The binder lies against a helical face of the target where greasy leucines, isoleucines and a tyrosine sit among charged side chains of both signs. A nearby strand and the loop before it form one edge of this surface. The target is a DUF721 domain-containing protein from an Acidobacteriota bacterium, and the binder is a 65-residue minibinder. Structures and binding outcomes alike are a prediction model's reasonable guesses; nothing here has been measured.

Target sequence: MKSRTRAYYFKSTAQSLNELVLSSELRPLRERYRKLKQIDAILKTLEDCFPTEFVNHIEDIEVVEGYLVEFKVANKTWLNGMRENQSQIVSELKKRHSWIRSIRLTGTK
Starting binder: SKLRTAVRIEITLLALIMNPKTLKLMYAASSSKKERARLKADIKEGLQAVKDFIAAAREYYRQNP

Here is the predicted structure of the unmutated complex.
Amino acid sequence: MKSRTRAYYFKSTAQSLNELVLSSELRPLRERYRKLKQIDAILKTLEDCFPTEFVNHIEDIEVVEGYLVEFKVANKTWLNGMRENQSQIVSELKKRHSWIRSIRLTGTK
Amino acid sequence: SKLRTAVRIEITLLALIMNPKTLKLMYAASSSKKERARLKADIKEGLQAVKDFIAAAREYYRQNP
């Protein structure tokens, strides 16, 4: 029953690209693309500045309102530890990403 | 990291959906030299990501027919 949604996008993309170029929905895709590029750059900064184990405990990243970065952390011990060091994390992120004003660390349960 | 890999896969999927024609339209609509240079770099990166994804998909299906 599963449609293989990611595989579906690949198969249909070759056939539908011209239609998508003209779609009024293209703006949300461009906005998502821009946010994902920001998230990839944030992840590179974290990988450069913090131990791999730290980065591996981040389950998801979201950019909110253009200046807030939300990190989803499932492991409660790591979540608490990251919250205790939140100012250092923000400081390192701001060095390369001046648009970041603050972060939010949230659990997933 | 697993998260960064997933993020880069989604970037590749979006670049494929948006295709080079879409990126060229964004490039043509740009009013600044800096924005055009950034979009050109994004186009090159997206095309490379599509090539990488296709290669990975072919290998996956070879191993999991």

In the starting model, the binder's first helix does the work. Its Leu3 nestles among target Leu43, Ile58, Glu59, Asp60 and Ile61. Binder Arg4 forms salt bridges with target Asp40 and Glu47, Arg8 pairs with Asp40, and Glu10 pairs with Arg32. Further along, binder Ile11, Leu14 and Met18 cover target Tyr33 and its neighbours. This is the first baseline. Each round tests its substitutions together on the current baseline.

Good or bad for predicted binding: L3Y with E10A?
Result: Bad, by the model's estimate. Leu3 starts in the greasy pocket around target Leu43 and Ile61, while Glu10 holds Arg32 and touches Leu36. The variant has no reliable modelled pose, so its new contacts cannot be read. Alanine has no charge to offer Arg32, which may contribute. The baseline stays.

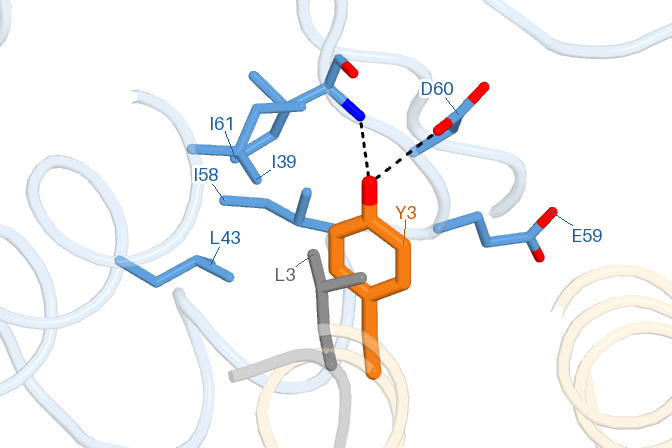
Close-up of L3Y, with the old side chain gray, the new one orange and target residues, including Leu43, Ile58 and Ile61, blue. These views use one predicted model apiece and draw its polar contacts as dashes; the description keeps to bonds found in a majority of the models.

Does pairing L3Q with L14V do anything to predicted binding at all?
Result: Yes, it is expected to weaken it. Leu3 has the same pocket as before, and binder Leu14 rests on target Arg32 and Tyr33. Again the model places the variant too uncertainly to show what replaces these contacts. Glutamine is polar and valine smaller than leucine, so both probably fill greasy space less well. The baseline stays.

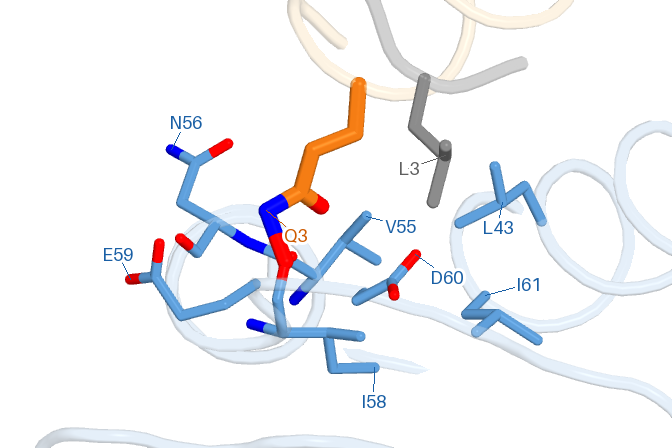
Close-up of L3Q near target Leu43, Val55, Ile58 and Ile61.

Give a verdict on M18I, A29K and A55P together: tighter, looser, or same predicted binding?
Result: Tighter, by a large predicted margin. Ile18 keeps Met18's contacts with target Leu29, Arg30 and Tyr33. Lys29 now lies against target Glu19, where Ala29 touched nothing steadily; their opposite charges plausibly help. Pro55 has no steady target contact, like the alanine before it. The pose also shifts, bringing binder Lys21 onto Leu26 and Leu29, and Leu25 onto Leu22. The three substitutions cannot be credited separately, but all are carried into the new baseline.

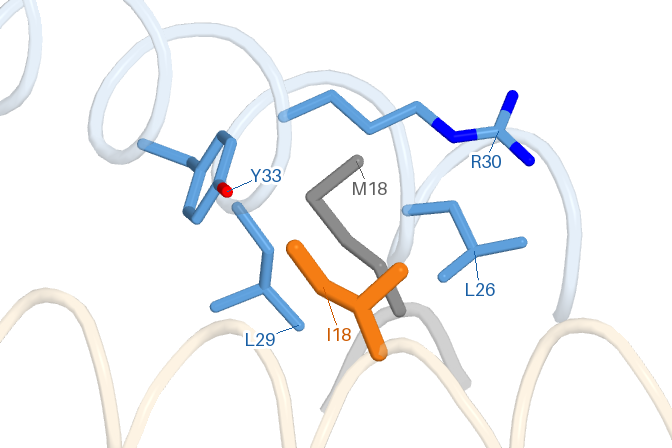
Close-up of M18I with target Leu26, Leu29, Arg30 and Tyr33.

Explain how L3I, I11S and T22I together change predicted binding to the target.
Result: They erode it severely, according to the model. Ile3 keeps most of Leu3's pocket but loses Glu59. Ser11 keeps Tyr33 and Leu36 but loses Lys37 and Asp40, and Ile22 only grazes Leu26 and Arg30, as Thr22 did. The shifted pose gains a hydrogen bond from binder Ser1 to Glu47, yet Lys29 leaves Glu19. Small, polar serine is probably a poor stand-in for isoleucine here. The baseline stays.

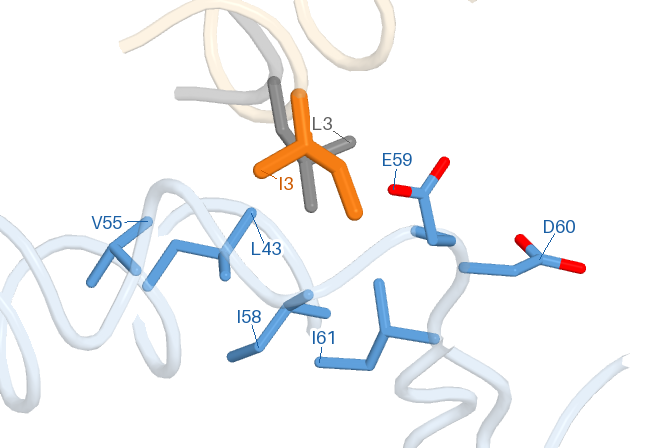
Close-up of L3I beside target Leu43, Ile58, Asp60 and Ile61.

Does combining R4H and K21W disrupt the binder's predicted association with the target?
Result: Yes, association is predicted to be disrupted. His4 still reaches Asp40 and Glu47, but through hydrogen bonds instead of Arg4's salt bridges. Trp21 keeps Leu26 and loses Leu29. Histidine usually carries less positive charge than arginine, a likely handicap beside two acids. The baseline stays.

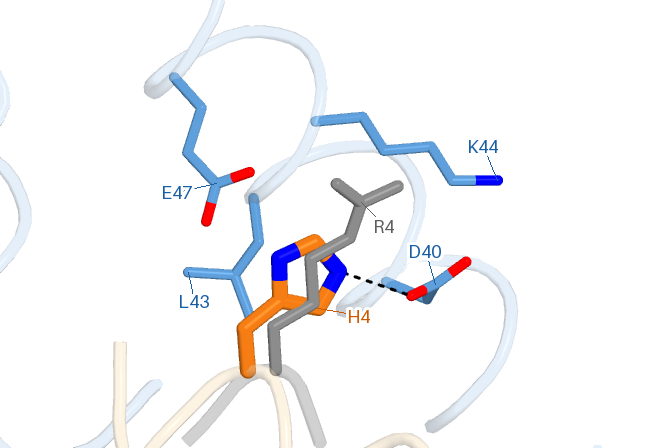
Close-up of R4H with target Asp40, Leu43, Lys44 and Glu47.

We are deciding which designs to keep: should the variant with R8N and I18V be expected to bind the target worse than the baseline?
Result: Yes, worse than the baseline, the model predicts. Asn8 replaces Arg8's salt bridge to target Asp40 with a hydrogen bond. Val18 holds on to Leu29 but loses Arg30 and Tyr33. One side chain gives up its charge and the other some bulk, and either loss could matter. The baseline stays.

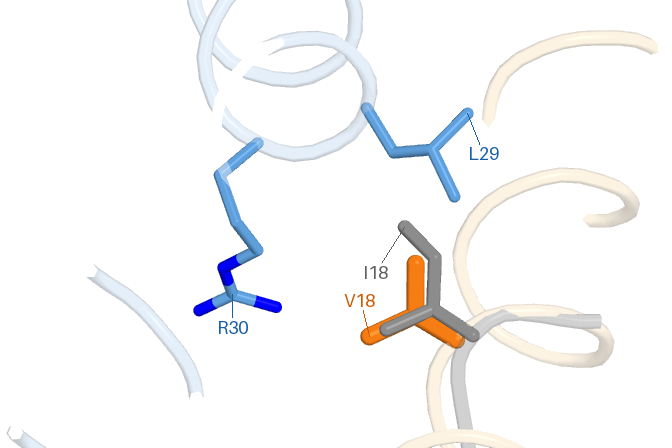
Close-up of I18V near target Leu29 and Arg30, with the old binder laid onto the new pose.

Good or bad for predicted binding: R4K, E10R and I17R in one variant?
Result: Bad, and by a wide predicted margin. Lys4 keeps the salt bridge to Glu47 but loses Asp40, Leu43 and Lys44. Arg10 still touches Leu36, but Glu10's salt bridge to target Arg32 is gone. Arg17 now sits close to that same Arg32, where Ile17 only grazed Leu29. Like charges repel, so the added arginines probably hurt. The pose shifts too, and the baseline stays.

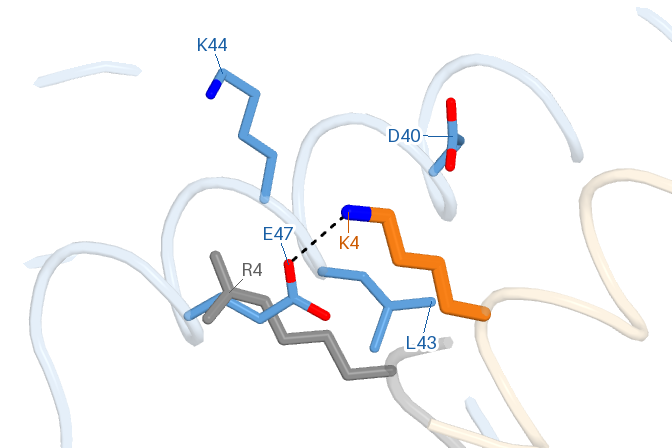
Close-up of R4K with target Asp40, Leu43, Lys44 and Glu47.

Do E10D and A15L, made together, do anything to predicted binding at all?
Result: Yes, they are predicted to weaken it greatly. Asp10 keeps the negative charge but loses the salt bridge to target Arg32 and merely grazes Leu36. Its shorter side chain may be the reason. Leu15 settles more firmly on Tyr33 than Ala15 did, and Ser1 gains a hydrogen bond to Glu47, but these gains do not rescue the variant. The baseline stays.

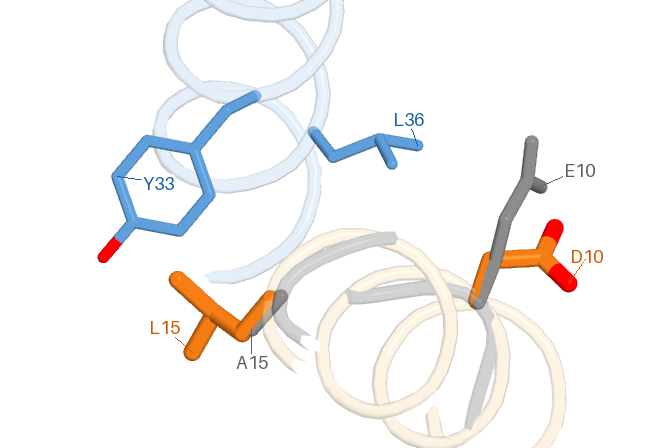
Close-up of E10D and A15L near target Tyr33 and Leu36, with the old binder laid onto the new pose.

Give a verdict on L14T plus K24D: tighter, looser, or same predicted binding?
Result: Looser, by a large predicted margin. Leu14 starts against target Arg32 and Tyr33, while Lys24 has no steady target contact. The variant's pose is too uncertain to interpret. Threonine is smaller and more polar than leucine, which plausibly suits the spot beside Tyr33 less well. The baseline stays.

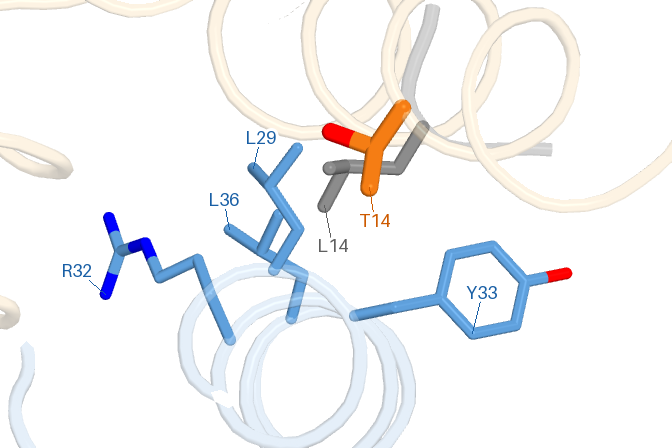
Close-up of L14T with target Leu29, Arg32, Tyr33 and Leu36.

Explain how L3Q and L25W jointly change predicted binding to the target.
Result: They erode it badly in the model. Gln3 keeps Leu43, and its side chain hydrogen-bonds to the backbone of Ile58, but Glu59, Asp60 and Ile61 are lost. Trp25 swaps Leu25's neighbours, Glu19, Leu22 and Leu26, for Val21. With the pose shifted, binder Ile18 also loses Arg30 and Lys21 loses Leu29. Tryptophan's bulk may not fit where leucine did. The baseline stays.

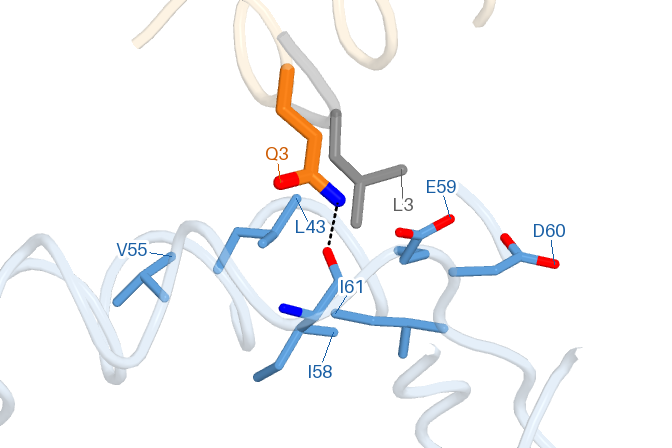
Close-up of L3Q around target Leu43, Ile58, Glu59 and Ile61.

Does the pair L25Y and K29Y disrupt the binder's predicted association with the target?
Result: Yes, association is predicted to be strongly disrupted. Neither new tyrosine makes a steady target contact: Leu25's three neighbours are lost, and so is Lys29's contact with Glu19. Lys21 also leaves Leu26 and Leu29 as the pose shifts. New hydrogen bonds from Ser1 to Glu47 do not offset this. Tyrosine lacks lysine's positive charge, a plausible drawback near Glu19. The baseline stays.

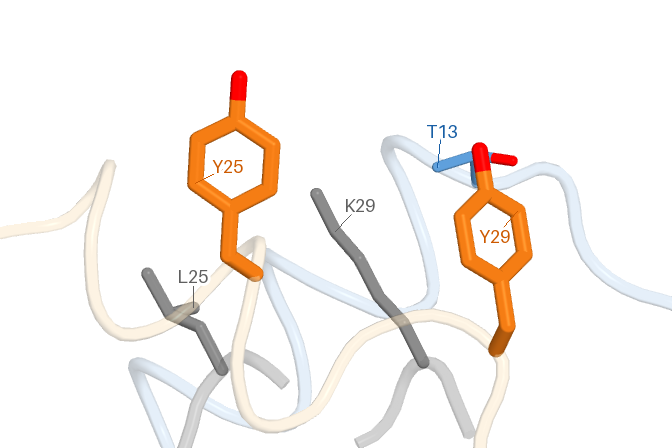
Close-up of L25Y and K29Y with target Thr13, the old binder laid onto the new pose.

Again deciding what to keep: should the variant with I18R and K24H be expected to bind the target worse than the baseline?
Result: Yes, far worse than the baseline, by prediction. Arg18 replaces Ile18's contacts with Leu29, Arg30 and Tyr33 with a position close to Arg30, where like charges likely repel. His24 gains Leu22, but in the shifted pose Leu25 loses that same residue and Lys29 loses Glu19. The baseline stays.

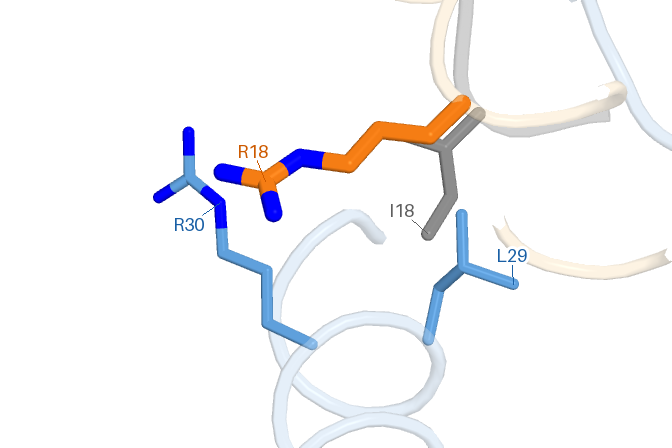
Close-up of I18R near target Leu29 and Arg30, with the old binder laid onto the new pose.

Good or bad for predicted binding: P20Y alongside A28Y?
Result: Good, a plain predicted gain. Tyr28 now covers target Gln15, Asn18 and Leu22, where Ala28 had no steady contact. Tyr20, like Pro20, touches nothing steadily. Ile18 also picks up Leu26, and Lys21 picks up Leu22. Tyrosine's larger aromatic side chain offers more surface than alanine, a likely help, though the pair is not separated. Both substitutions join the new baseline.

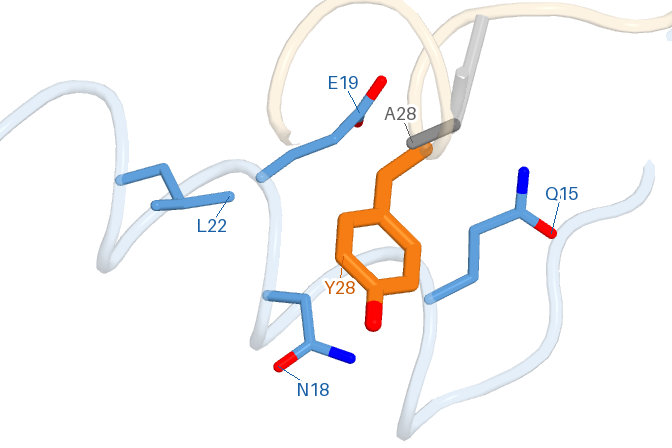
Close-up of A28Y with target Gln15, Asn18, Glu19 and Leu22.

Does the trio L3R, R4K and K21R do anything to predicted binding at all?
Result: Yes, it is predicted to weaken it greatly. Arg3 only grazes Phe10 and Ile58, losing the rest of Leu3's pocket. Lys4 again keeps Glu47 but not Asp40. Arg21 loses Lys21's salt bridge to Glu25 despite keeping the charge, and its side chain hydrogen-bonds to the backbone of Ser23 instead. A charged side chain is probably unwelcome in Leu3's greasy pocket. The pose shifts, and the baseline stays.

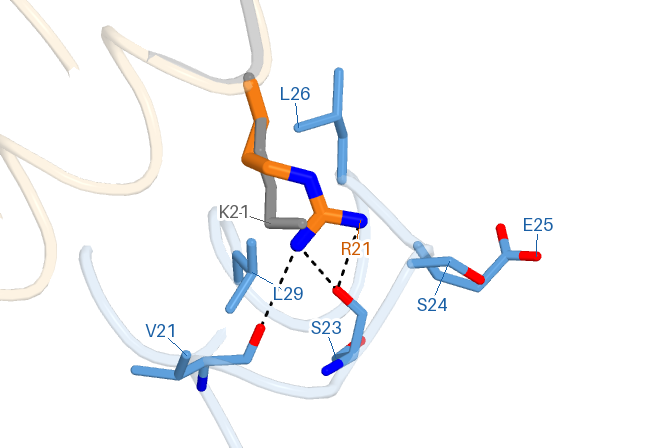
Close-up of K21R with target Ser23, Ser24, Glu25 and Leu26, the old binder laid onto the new pose.

Give a verdict on A6K and Y28A together: tighter, looser, or same predicted binding?
Result: About the same, in the model's view. Ala28 only grazes Asn18, Glu19 and Leu22, and Lys21 loses Leu22, while Lys6 has no steady target contact. The contacts do not explain why so little changes. Either Tyr28 matters less than its contacts suggest, or A6K compensates in some unseen way. The baseline stays, with Tyr28 in place.

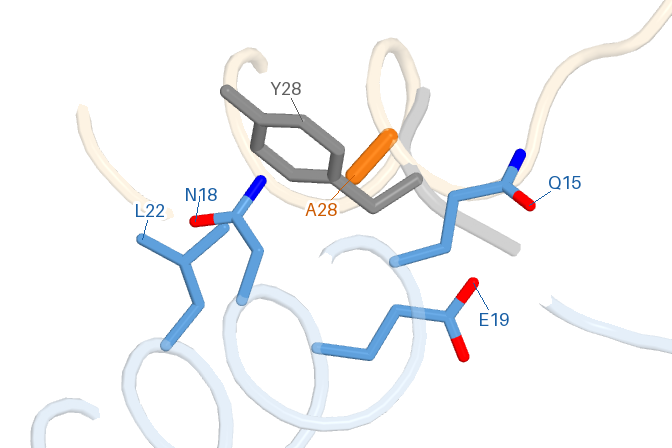
Close-up of Y28A beside target Gln15, Asn18, Glu19 and Leu22.

Explain how R4M, E10F and L14M together change predicted binding to the target.
Result: They erode it heavily, the model suggests. Met4 still touches Leu43 and Glu47 but has no charge for salt bridges. Phe10 keeps Leu36 and gives up the salt bridge to Arg32. Met14 keeps Tyr33 and trades Arg32 for Leu29. Removing two charged side chains that face opposite charges is a likely cost. The pose shifts, and the baseline stays.

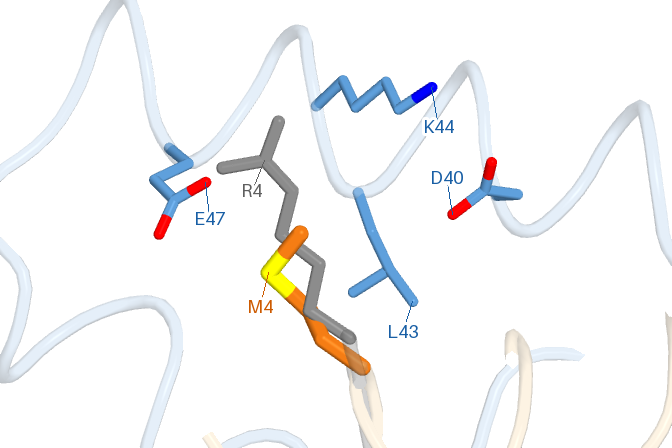
Close-up of R4M with target Asp40, Leu43, Lys44 and Glu47.

Does putting in I18S and L25S disrupt the binder's predicted association with the target?
Result: Yes, association is predicted to be strongly disrupted. Both serines end up without steady target contact, whereas Ile18 and Leu25 together covered Glu19, Leu22, Leu26, Leu29, Arg30 and Tyr33. In the shifted pose, Lys21 loses its salt bridge to Glu25 as well. Serine is probably too small and polar for these greasy positions. The baseline stays.

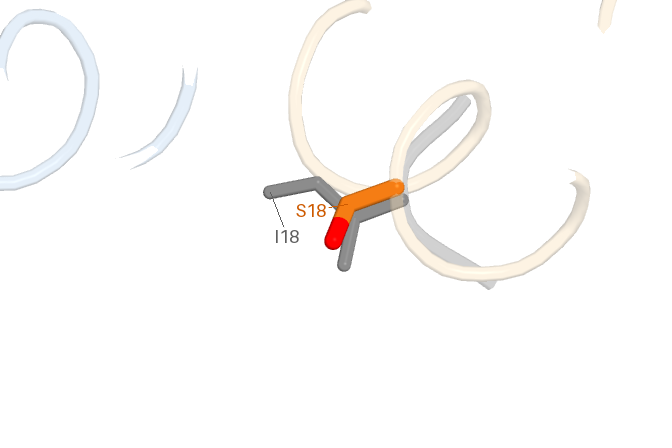
Close-up of I18S, with the old binder laid onto the new pose and no target residue close enough to be drawn.

One more keep-or-discard choice: should the variant with R8I and Y28F be expected to bind the target worse than the baseline?
Result: Yes, far worse than the baseline, as predicted. Arg8 starts in a salt bridge with target Asp40, and Tyr28 lies over Gln15, Asn18 and Leu22. The variant has no dependable pose, so its contacts remain unknown. Isoleucine cannot supply arginine's charge, which may matter beside Asp40. The baseline stays.

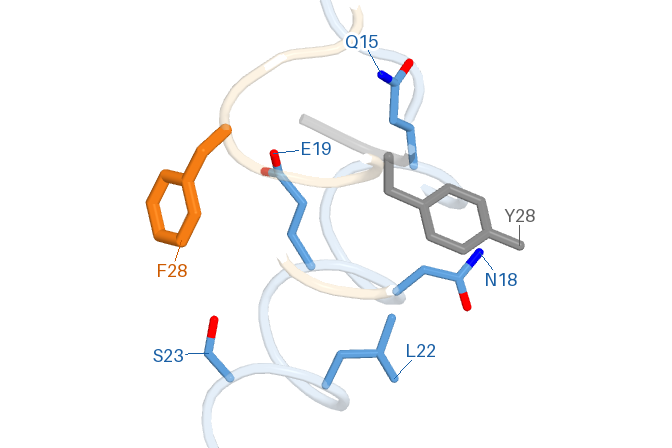
Close-up of Y28F, laid onto the earlier design's pose, with target Gln15, Asn18, Glu19 and Leu22.

The best design overall is therefore the baseline carrying M18I, P20Y, A28Y, A29K and A55P, predicted to bind far better than the start.

Final binder: SKLRTAVRIEITLLALIINYKTLKLMYYKSSSKKERARLKADIKEGLQAVKDFIPAAREYYRQNP

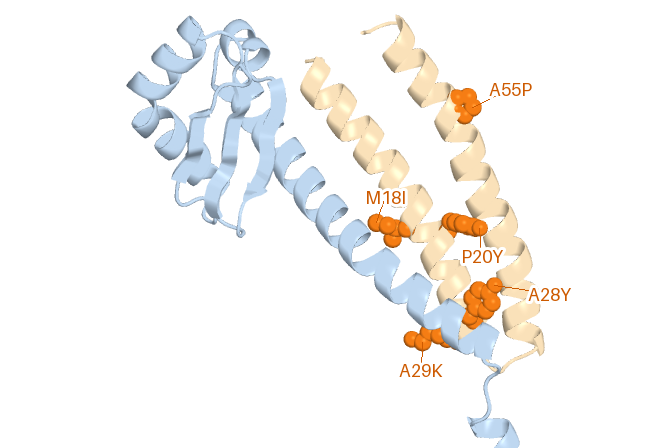
The whole final complex, with the target pale blue, the binder pale orange and side chains that differ from the start as orange spheres.

What does this target want from a binder? The predictions favor a first helix with greasy and charged positions matched to the surface. Leucine is the best choice tried at position 3, against target Leu43, Ile58 and Ile61; tyrosine, glutamine, isoleucine and arginine all appear in weaker variants. Leucines at 14 and 25 and isoleucines at 11 and 18 cover the greasy stretch from Leu22 to Leu36, and polar, charged or merely resized replacements there all come with predicted losses.

Charge needs equal care. Arginines at 4 and 8 face Asp40, with Arg4 also reaching Glu47, while Glu10 answers Arg32. Even close relatives, lysine at 4 and aspartate at 10, appear only in weaker variants. Lysine at 21 pairs with Glu25, and lysine at 29 sits by Glu19. It seems wise to avoid placing positive charge near Arg30 or Arg32.

Tyrosine at 28 adds contacts, but its value is unsettled, since alanine there, alongside A6K, is predicted to do about as well. Every round combines substitutions, so each of these preferences is a lean, not a proven rule for any single position.